A nanobody on a strand-and-loop face of a bacterial adhesin domain

The target is an adhesin domain-containing protein from Bacillales, and the nanobody covers a face of it built from neighboring strands, the loops between them and a short helical stretch. The surface is mixed. Exposed phenylalanines offer flat, greasy patches, while arginines and acidic residues nearby offer charge. A binder here has to fill the first and pair with the second.

Target sequence: MMALHPPKTLYKFPMGAINNPVVVKNITAAGLEELYIDVNILGNLLICFDAESSATVVSAGEEHLLPERIERVERSLVIEGRNMGTYFRHRQKQKILTEIHLPLQTKVNASFMAGVIILNGGEGDVDIKGQFGEVAGITHSKNVNISLRGGDVSLNELSGKASLNISFGSATLGWKELRGTEQVNIHCGFGGVDLLLPSHITPIEEHGGLFKKKKIATLSGTTIHATVGFGGLDVLNWDLEGSDEK

Starting nanobody: QVQLQESGGGLVQAGGSLRLSCATSTHIDSKYAVAWFRQAPGKEREFVAVLFVSGGITDYANSVKNRFTISRDNAKNTVYLQMNSLKPEDTAVYYCAAFLLRRGGGIGVADINWGQGTQVTVSS

Computed backbone of the complex, before any changes:
């Protein structure tokens, strides 16, 4: 068995700053409530929740690879791209690298065929549905709903409610603290689930049948239900404050 | 990088059968899944079928379940989609894609590779 390495944080801006960025959209942030994404190929998307007066979409990818529609409609920043022709040319393997800068409370509502979403904070609801890809980063959302047919979810500093459904793939979920209000449901069909709990938490575990199931409760009221059809299901205690220094 | 080439598309009458092939440039080991998608003109791309090389596990969209079968021939580096009981609504360009899996079946961003597509037309 390979030893697990403690994460410093699950993600330290793996895409980094975009070199030679092009601001493809700059809109007023006043009254903006939602990021709405409905695309086939999302590419690599970093969402930063640091906007105050303006929300921006910044890209280092080729302009012809960007979604056809990027605009504000009422209270939503809407990103839609339904054609996939440019991604199927066999001689051009292109990466789409996009940063979106949003107000702290902006909701994320995203659907994609293939892609990666990295969350860098944020307190609005998160609702992500993908066929294949990854959702990763740090989120302070109180309500996270993620469905993937195939891929990984790796989120840290969770709080509140979370519902994850991954048919084929893995989830690694971390909490900096548990306040007793967390209600978490994780289903992974084929793959693994790692739950990283604060070091002072002693989980109360209930056996849930013949397959790997865990119900984890705390005396303060937190519940975490995890089911893995085929694969590993591990609960680990991590001191994230100490881990970050190492 | 894995390169993918689809073949086997064509015109077939409703109720007929067709087998699509997805040839890969290299051996696809247990770290991969291979999937088929399709896109009809004016419609969104939809998932059709997936084969996870580890364990030979398969999954299908509800619209094709019990009519389509995904399989592979390891000796030929080829993944197949057997399509039976075809309907006019199955008309589409069919694409294969290879996904590099992580621990337990996850998919990494950098290794999503797509084929060029093959046209399937089902006449009534």
């Amino acid at each position: 068995m390979m030893a697990l390495h403690p994460p410093k944080t699950l993600y330290k801006f793996p895409m980094g700053a975009i070199n030679n960025p092009v601001v493809v959209k700059n809109i007023t942030a006043a009254g903006l409530e939602e990021l709405y994404i409905d695309v086939n190929i999302l590419g690599n998307l970093l969402i930063c929740f640091d906007a105050e007066s303006s929300a921006t979409v910044v890209s280092a990818g080729e302009e012809h690879l960007l979604p056809e529609r990027i605009e504000r409609v009422e209270r939503s920043l809407v990103i839609e791209g339904r054609n996939m022709g440019t991604y199927f040319r066999h001689r051009q393997k292109q990466k789409i690298l996009t940063e979106i800068h949003l107000p702290l409370q902006t909701k994320v509502n995203a659907s994609f065929m293939a892609g990666v979403i990295i969350l860098n904070g944020g307190e609005g609801d998160v609702d992500i549905k993908g066929q294949f890809g990854e959702v990763a980063g740090i989120t302070h959302s109180k309500n996270v709903n993620i469905s993937l047919r195939g891929g990984d979810v790796s989120l840290n500093e969770l709080s509140g409610k979370a519902s994850l459904n991954i048919s084929f793939g893995s989830a690694t979920l971390g909490w900096k603290e548990l306040r007793g209000t967390e209600q978490v449901n994780i289903h992974c069909g084929f793959g693994g689930v790692d739950l990283l709990l604060p070091s002072h938490i002693t989980p109360i575990e209930e056996h849930g049948g013949l397959f790997k199931k865990k119900k984890i409760a705390t005396l303060s009221g937190t519940t975490i239900h995890a089911t893995v059809g085929f694969g590993g299901l591990d609960v680990l205690n991590w001191d994230l404050e100490g881990s970050d220094e190492k | 990088q894995v390169q993918l080439q689809e073949s086997g598309g064509g015109l077939v009458q409703a109720g007929g059968s067709l087998r699509l092939s997805c040839a890969t440039s290299t051996h696809i080991d247990s770290k991969y899944a291979v999937a088929w998608f399709r896109q009809a003109p004016g419609k969104e791309r939809e998932f059709v079928a997936v084969l996870f090389v580890s364990g030979g596990i398969t999954d299908y969209a509800n619209s094709v379940k019990n009519r389509f079968t995904i399989s592979r021939d390891n000796a030929k580096n080829t993944v197949y989609l057997q399509m039976n009981s075809l309907k006019p609504e199955d008309t589409a360009v069919y694409y294969c894609a290879a996904f590099l899996l992580r621990r337990g079946g996850g998919i990494g961003v950098a290794d999503i590779n797509w084929g060029q597509g093959t046209q399937v037309t089902v006449s009534s």

Residues are numbered sequentially along each chain as shown, not by an antibody scheme. No laboratory measurements enter this account: the structures and the effects on binding are all computational predictions.

In the starting model, the nanobody's A35, V50 and F99 meet the target's F132, F52 and I57 meet F168, and D59 forms a salt bridge with R149. Framework residues F37, R45 and W114 cover other parts of the face, including M113, M84 and I41. Each variant below is compared with the parent, meaning the best design so far, and its substitutions are carried forward only if it is predicted to bind better.

1. The first variant changes I to D at position 57, in CDR2. In the parent, I57 rests against two target phenylalanines, F168 and F190. The entry for this substitution lists its predicted effect on binding as unfavorable, and the parent stays. The model does not settle on a confident placement for the variant, so no new contacts can be read from it. A likely reason is that aspartate puts a negative charge where an oily side chain had been sitting against two aromatic rings.

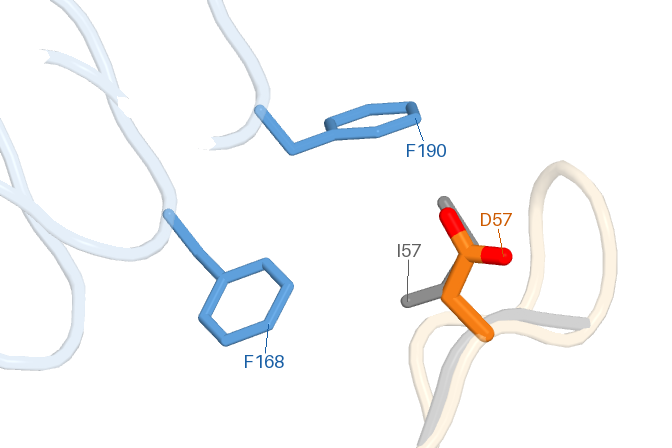
Close-up of I57D with target residues F168 and F190, the old side chain in gray, the new one in orange and the target in blue. Each close-up shows one of several predicted models, with close polar atoms joined by dashes; the text follows the consensus of the predictions, so the two can differ.

2. The next variant carries two substitutions, V to A at position 50 in CDR2 and D to L at position 111 in CDR3. V50 touches the target's F132, while D111 has no lasting contact. In the presence of the pair, predicted binding to the target appears enhanced, and both changes pass into the parent. The nanobody shifts in the model. A50 no longer holds a steady contact, L111 only grazes A114, and framework residue Y95 gains a contact with the target's M84. Trading a charge for an oily side chain near A114 may help, but the two changes were made together and neither can be given the credit.

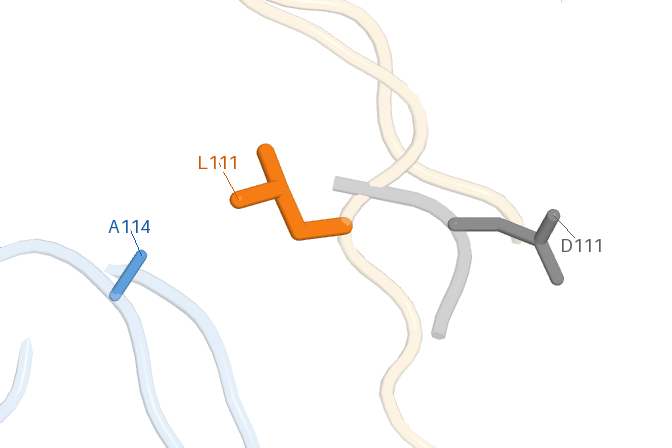
Close-up of D111L beside target residue A114.

3. This variant changes I to M at position 112, next door in CDR3. In the shifted pose of the new parent, I112 has no steady contact with the target. Binding under this substitution is predicted to be preserved, with no gain to carry forward, so the parent keeps its isoleucine. M112 makes no steady contact either. Swapping one oily side chain for another where neither presses on the target would be expected to matter little.

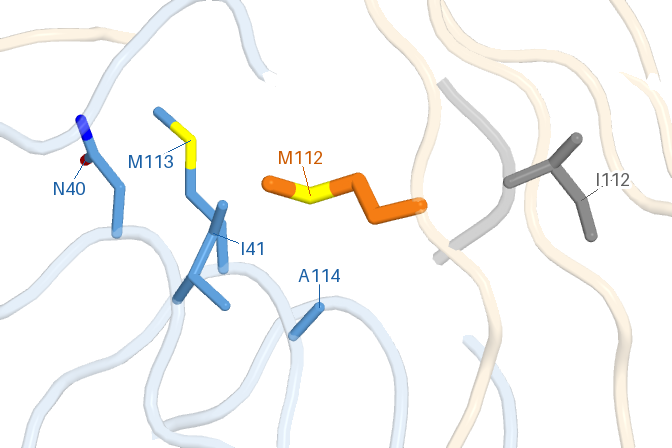
Close-up of I112M with target residues N40, I41, M113 and A114.

4. Here A becomes L at position 35 in CDR1, and F becomes K at position 99 in CDR3. Both parent residues lie against the same target side chain, F132. The entry for the pair lists its predicted effect on binding as strongly unfavorable, and the parent is unchanged. No confident placement emerges, so the fate of the F132 contacts is unknown. The pair replaces an aromatic ring with a charged chain and a small residue with a bulkier one, and either could disturb the packing around F132. This variant cannot say which matters more.

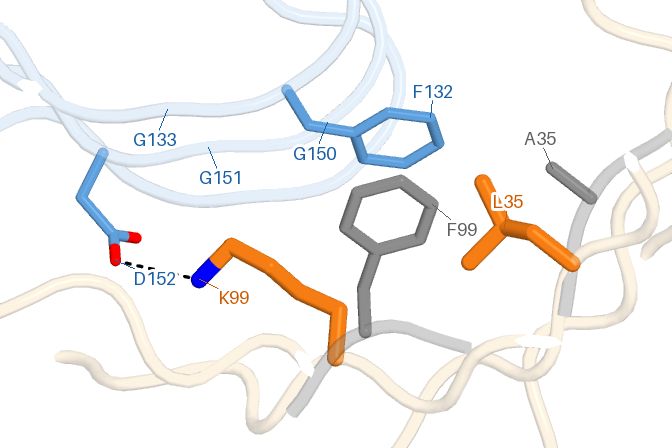
Close-up of A35L and F99K with target residues F132, G133, G150, G151 and D152.

5. A single substitution follows, S to E at position 54 in CDR2. S54 has no steady contact with the target in the parent. In the presence of glutamate, binding to the target appears enhanced in the prediction, and E54 joins the parent. The new side chain lies against F168 and F190, and nearby F52 picks up a contact with the target's R149. The probable reason is reach: glutamate is longer than serine and can cover the phenylalanines where serine could not.

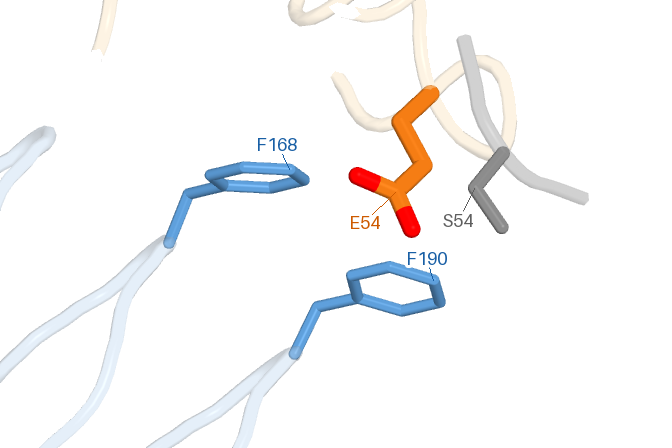
Close-up of S54E with target residues F168 and F190.

6. Two CDR2 positions change together, F to M at position 52 and E to D at position 54. F52 is a busy residue in the parent, touching the target's F132, R149, G150 and F168, while E54 covers F168 and F190. Predicted binding under this pair is severely impaired, and the parent stands. The model offers no placement it is confident in. Methionine is oily but lacks an aromatic ring, and aspartate is shorter than glutamate, so both changes could weaken cover over the phenylalanines. Their shares cannot be separated.

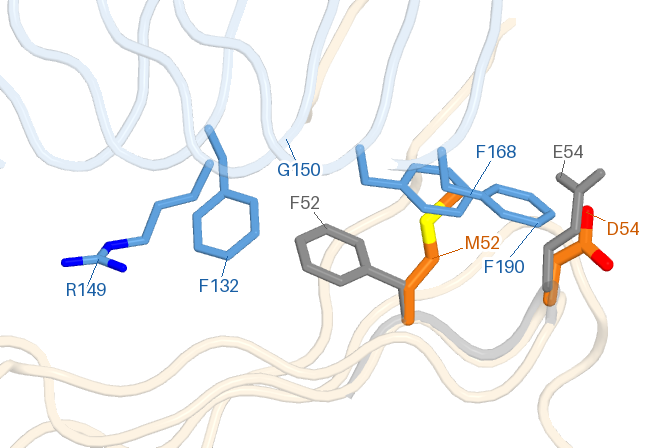
Close-up of F52M and E54D with target residues F132, R149, G150, F168 and F190.

7. This variant returns position 50 in CDR2 from A to V and changes F to W at position 99 in CDR3. In the parent, A50 just grazes F132, while F99 packs firmly against it. The entry for the pair lists its predicted effect on binding as strongly unfavorable, and neither change is kept. Again there is no confident pose to inspect. Both new side chains are larger than the old ones, so crowding near F132 is a reasonable guess. Valine did sit at position 50 in the starting model, though in a different pose, so it is not impossible there in itself.

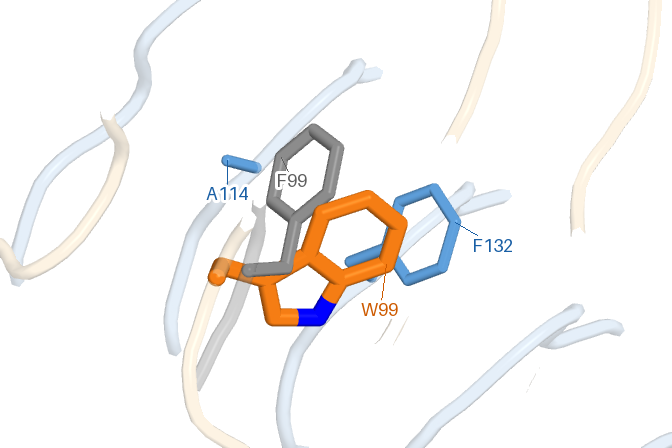
Close-up of F99W with target residues A114 and F132.

8. Now F becomes L at position 52 in CDR2, and G becomes L at position 108 in CDR3. F52 still spans F132, R149, G150 and F168, while G108 lightly brushes the target's V116 and E134. In the presence of both substitutions, predicted binding appears greatly diminished, and the parent remains. The variant's contacts cannot be read with confidence. Leucine at 52 gives up an aromatic ring, and leucine at 108 places an oily side chain near an acidic residue. Either may contribute.

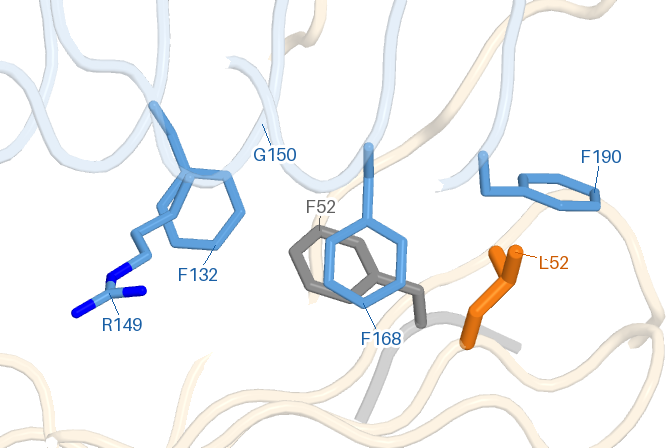
Close-up of F52L with target residues F132, R149, G150, F168 and F190.

9. One substitution is tried alone, D to N at position 59, at the far end of CDR2. D59 forms a salt bridge with the target's R149 and a hydrogen bond with S167. Binding under this substitution is predicted to be preserved, and the parent keeps D59. Asparagine hydrogen-bonds to both R149 and S167. It has no charge, but it is similar in size and still polar, which probably explains why so little changes.

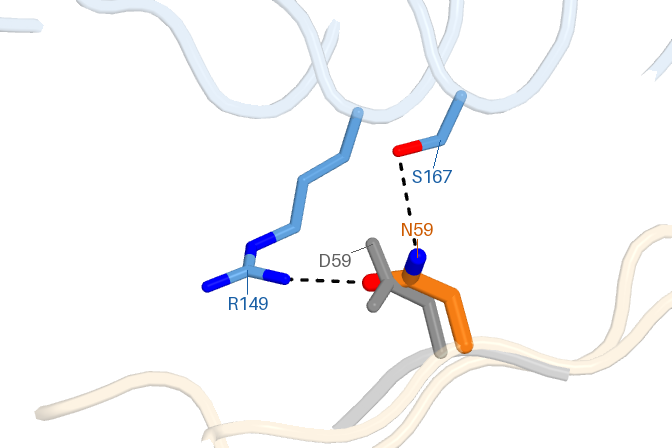
Close-up of D59N with target residues R149 and S167.

10. Two CDR3 positions change, R to K at position 102 and A to F at position 110. R102 makes only slight contact with the target's D152, and A110 has no steady contact. The entry for the pair lists its predicted effect on binding as null, so neither change is adopted. K102 brushes D152 much as arginine did, and F110 finds no lasting partner. Lysine keeps the positive charge, and a large ring at 110 appears to gain nothing when it has nothing to rest on.

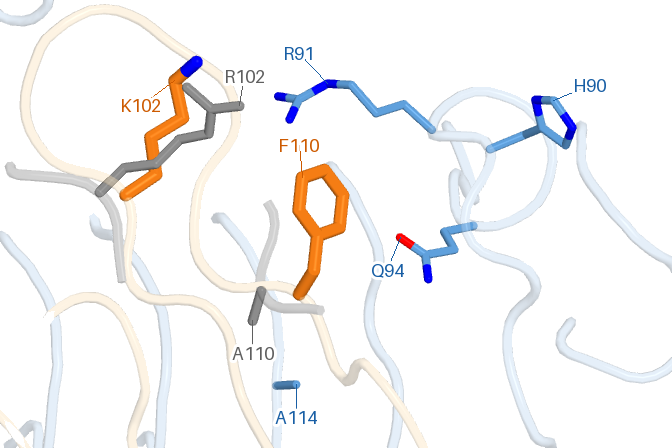
Close-up of R102K and A110F with target residues H90, R91, Q94 and A114.

11. Position 99 in CDR3 is changed by itself, F to G. The parent's F99 packs against the target's F132. In the presence of glycine, predicted binding to the target appears greatly diminished, and the parent keeps its phenylalanine. No confident placement is found. Because nothing else changes, the loss belongs to this position. Glycine has no side chain to lay against F132, and it may also loosen the loop.

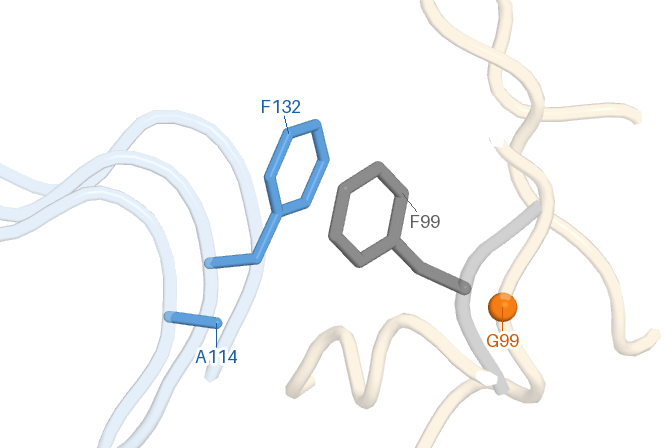
Close-up of F99G with target residues A114 and F132.

12. Two glycines are replaced, G to A at position 55 in CDR2 and G to D at position 104 in CDR3. Neither has a steady contact in the parent. Binding under the pair is predicted to be impaired, and the parent stays. There are gains: A55 touches F190, D104 comes lightly near R91, and I107 reaches G133. But the pose shifts, and R45 loses its contact with M84 while E54 loses F168. The new contacts may simply not repay the lost ones, and the model does not show which glycine matters.

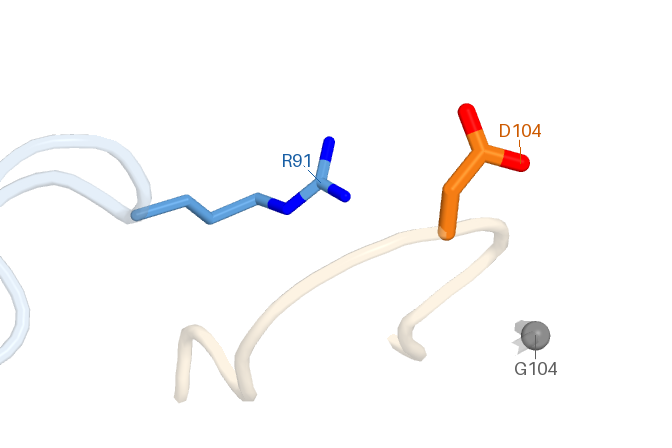
Close-up of G104D beside target residue R91.

13. F to L at position 52 appears again, now joined by N to D at position 113 in CDR3. F52 has the same four target neighbors as before, and N113 lies against the target's Y87. The entry for this pair lists its predicted effect on binding as strongly unfavorable, so the parent is retained. The pose is once more uncertain. The loss of the aromatic ring at 52 is a plausible cause, though the added negative charge at 113 cannot be ruled out.

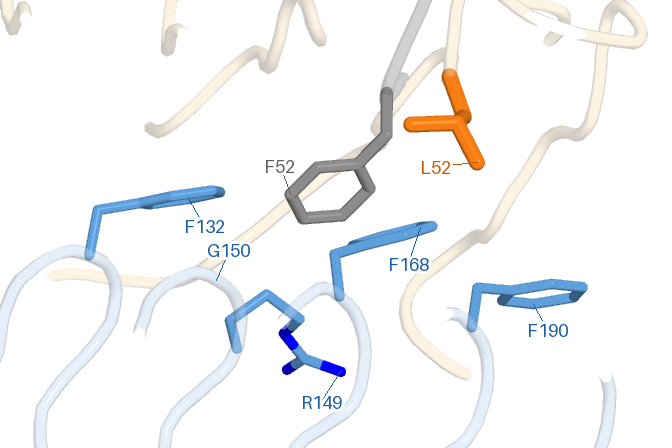
Close-up of F52L with target residues F132, R149, G150, F168 and F190.

14. Position 111 in CDR3 is revisited, L to I. In the current parent, L111 has no steady contact with the target. In the presence of isoleucine, predicted binding appears unaffected, and leucine stays. I111 makes no lasting contact either. The two side chains are equally oily and nearly the same size, so a neutral result is unsurprising.

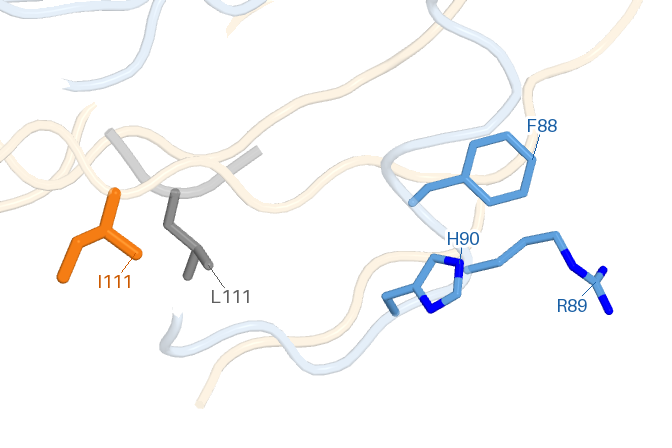
Close-up of L111I with target residues F88, R89 and H90.

15. The last variant changes G to K at position 108 and A to E at position 110, both in CDR3. G108 only skims V116 and E134 in the parent, and A110 has no steady contact. Binding under the pair is predicted to be greatly improved, and both changes are carried forward. K108 now packs against E134 and forms a salt bridge with it, while E110 still lacks a lasting contact. The pose also shifts: Q39 gains a hydrogen bond to N83 and R45 one to S111, while F52 gives up R149. Opposite charges meeting at E134 offer a likely reason, but the two substitutions are not tested apart.

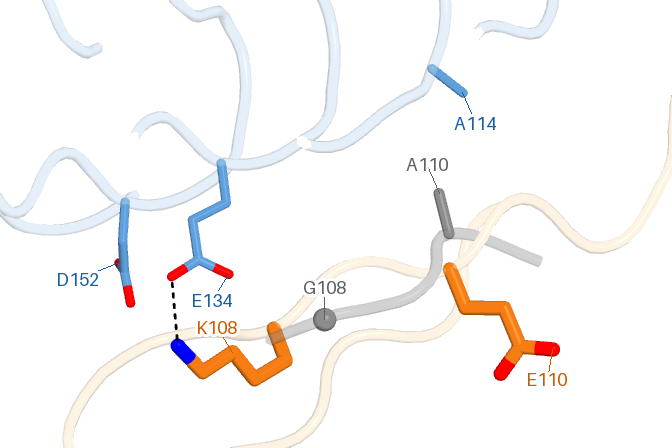
Close-up of G108K and A110E with target residues A114, E134 and D152.

This last variant is the best design overall, and it is predicted to bind far better than the starting nanobody. It differs from the start by V50A, S54E, G108K, A110E and D111L.

Final nanobody: QVQLQESGGGLVQAGGSLRLSCATSTHIDSKYAVAWFRQAPGKEREFVAALFVEGGITDYANSVKNRFTISRDNAKNTVYLQMNSLKPEDTAVYYCAAFLLRRGGGIKVELINWGQGTQVTVSS

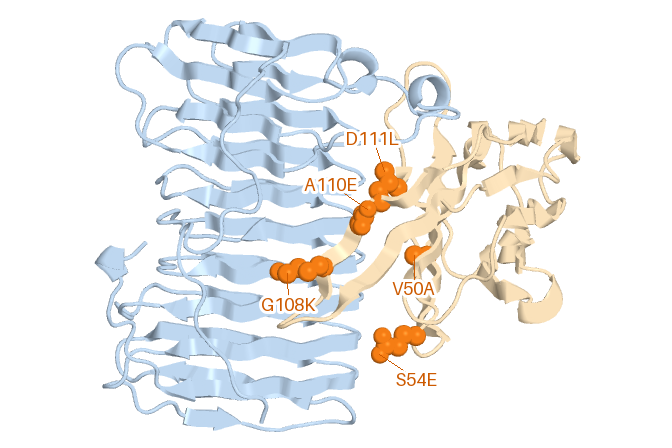
The whole final complex, with the target in pale blue, the nanobody in pale orange and the side chains that differ from the start as orange spheres.

What this target wants, as far as the predictions go, is first an aromatic and oily core. The clearest case is position 99, where phenylalanine lies on F132 and glycine alone brings a large predicted loss. Lysine and tryptophan also fared badly there, though each came with a second change. Position 52 also seems to want phenylalanine, against F132, G150 and F168, since methionine and leucine appeared only in variants with large losses, always with a partner. Position 57 favors an oily residue against F168 and F190, and aspartate there is best avoided.

Around that core, matched polarity is favored. D59 pairs with R149 and S167, and asparagine is predicted to serve about as well. K108 pairs with E134, in a change shared with E110. In the framework, R45 forms a salt bridge with D38, and Q39 hydrogen-bonds to N83. Neither was varied, so their importance is inferred from the contacts alone.

Other positions call for more caution. Glutamate at 54 helped when it was introduced, yet it has no steady contact in the final model. Alanine at 50 arrived with leucine at 111, so their shares are unknown, although isoleucine does equally well at 111. Position 112 accepted methionine without a predicted change. The predictions advise against adding bulk near F132, or replacing the glycines at 55 and 104 together, but those warnings rest on paired changes and are best held loosely.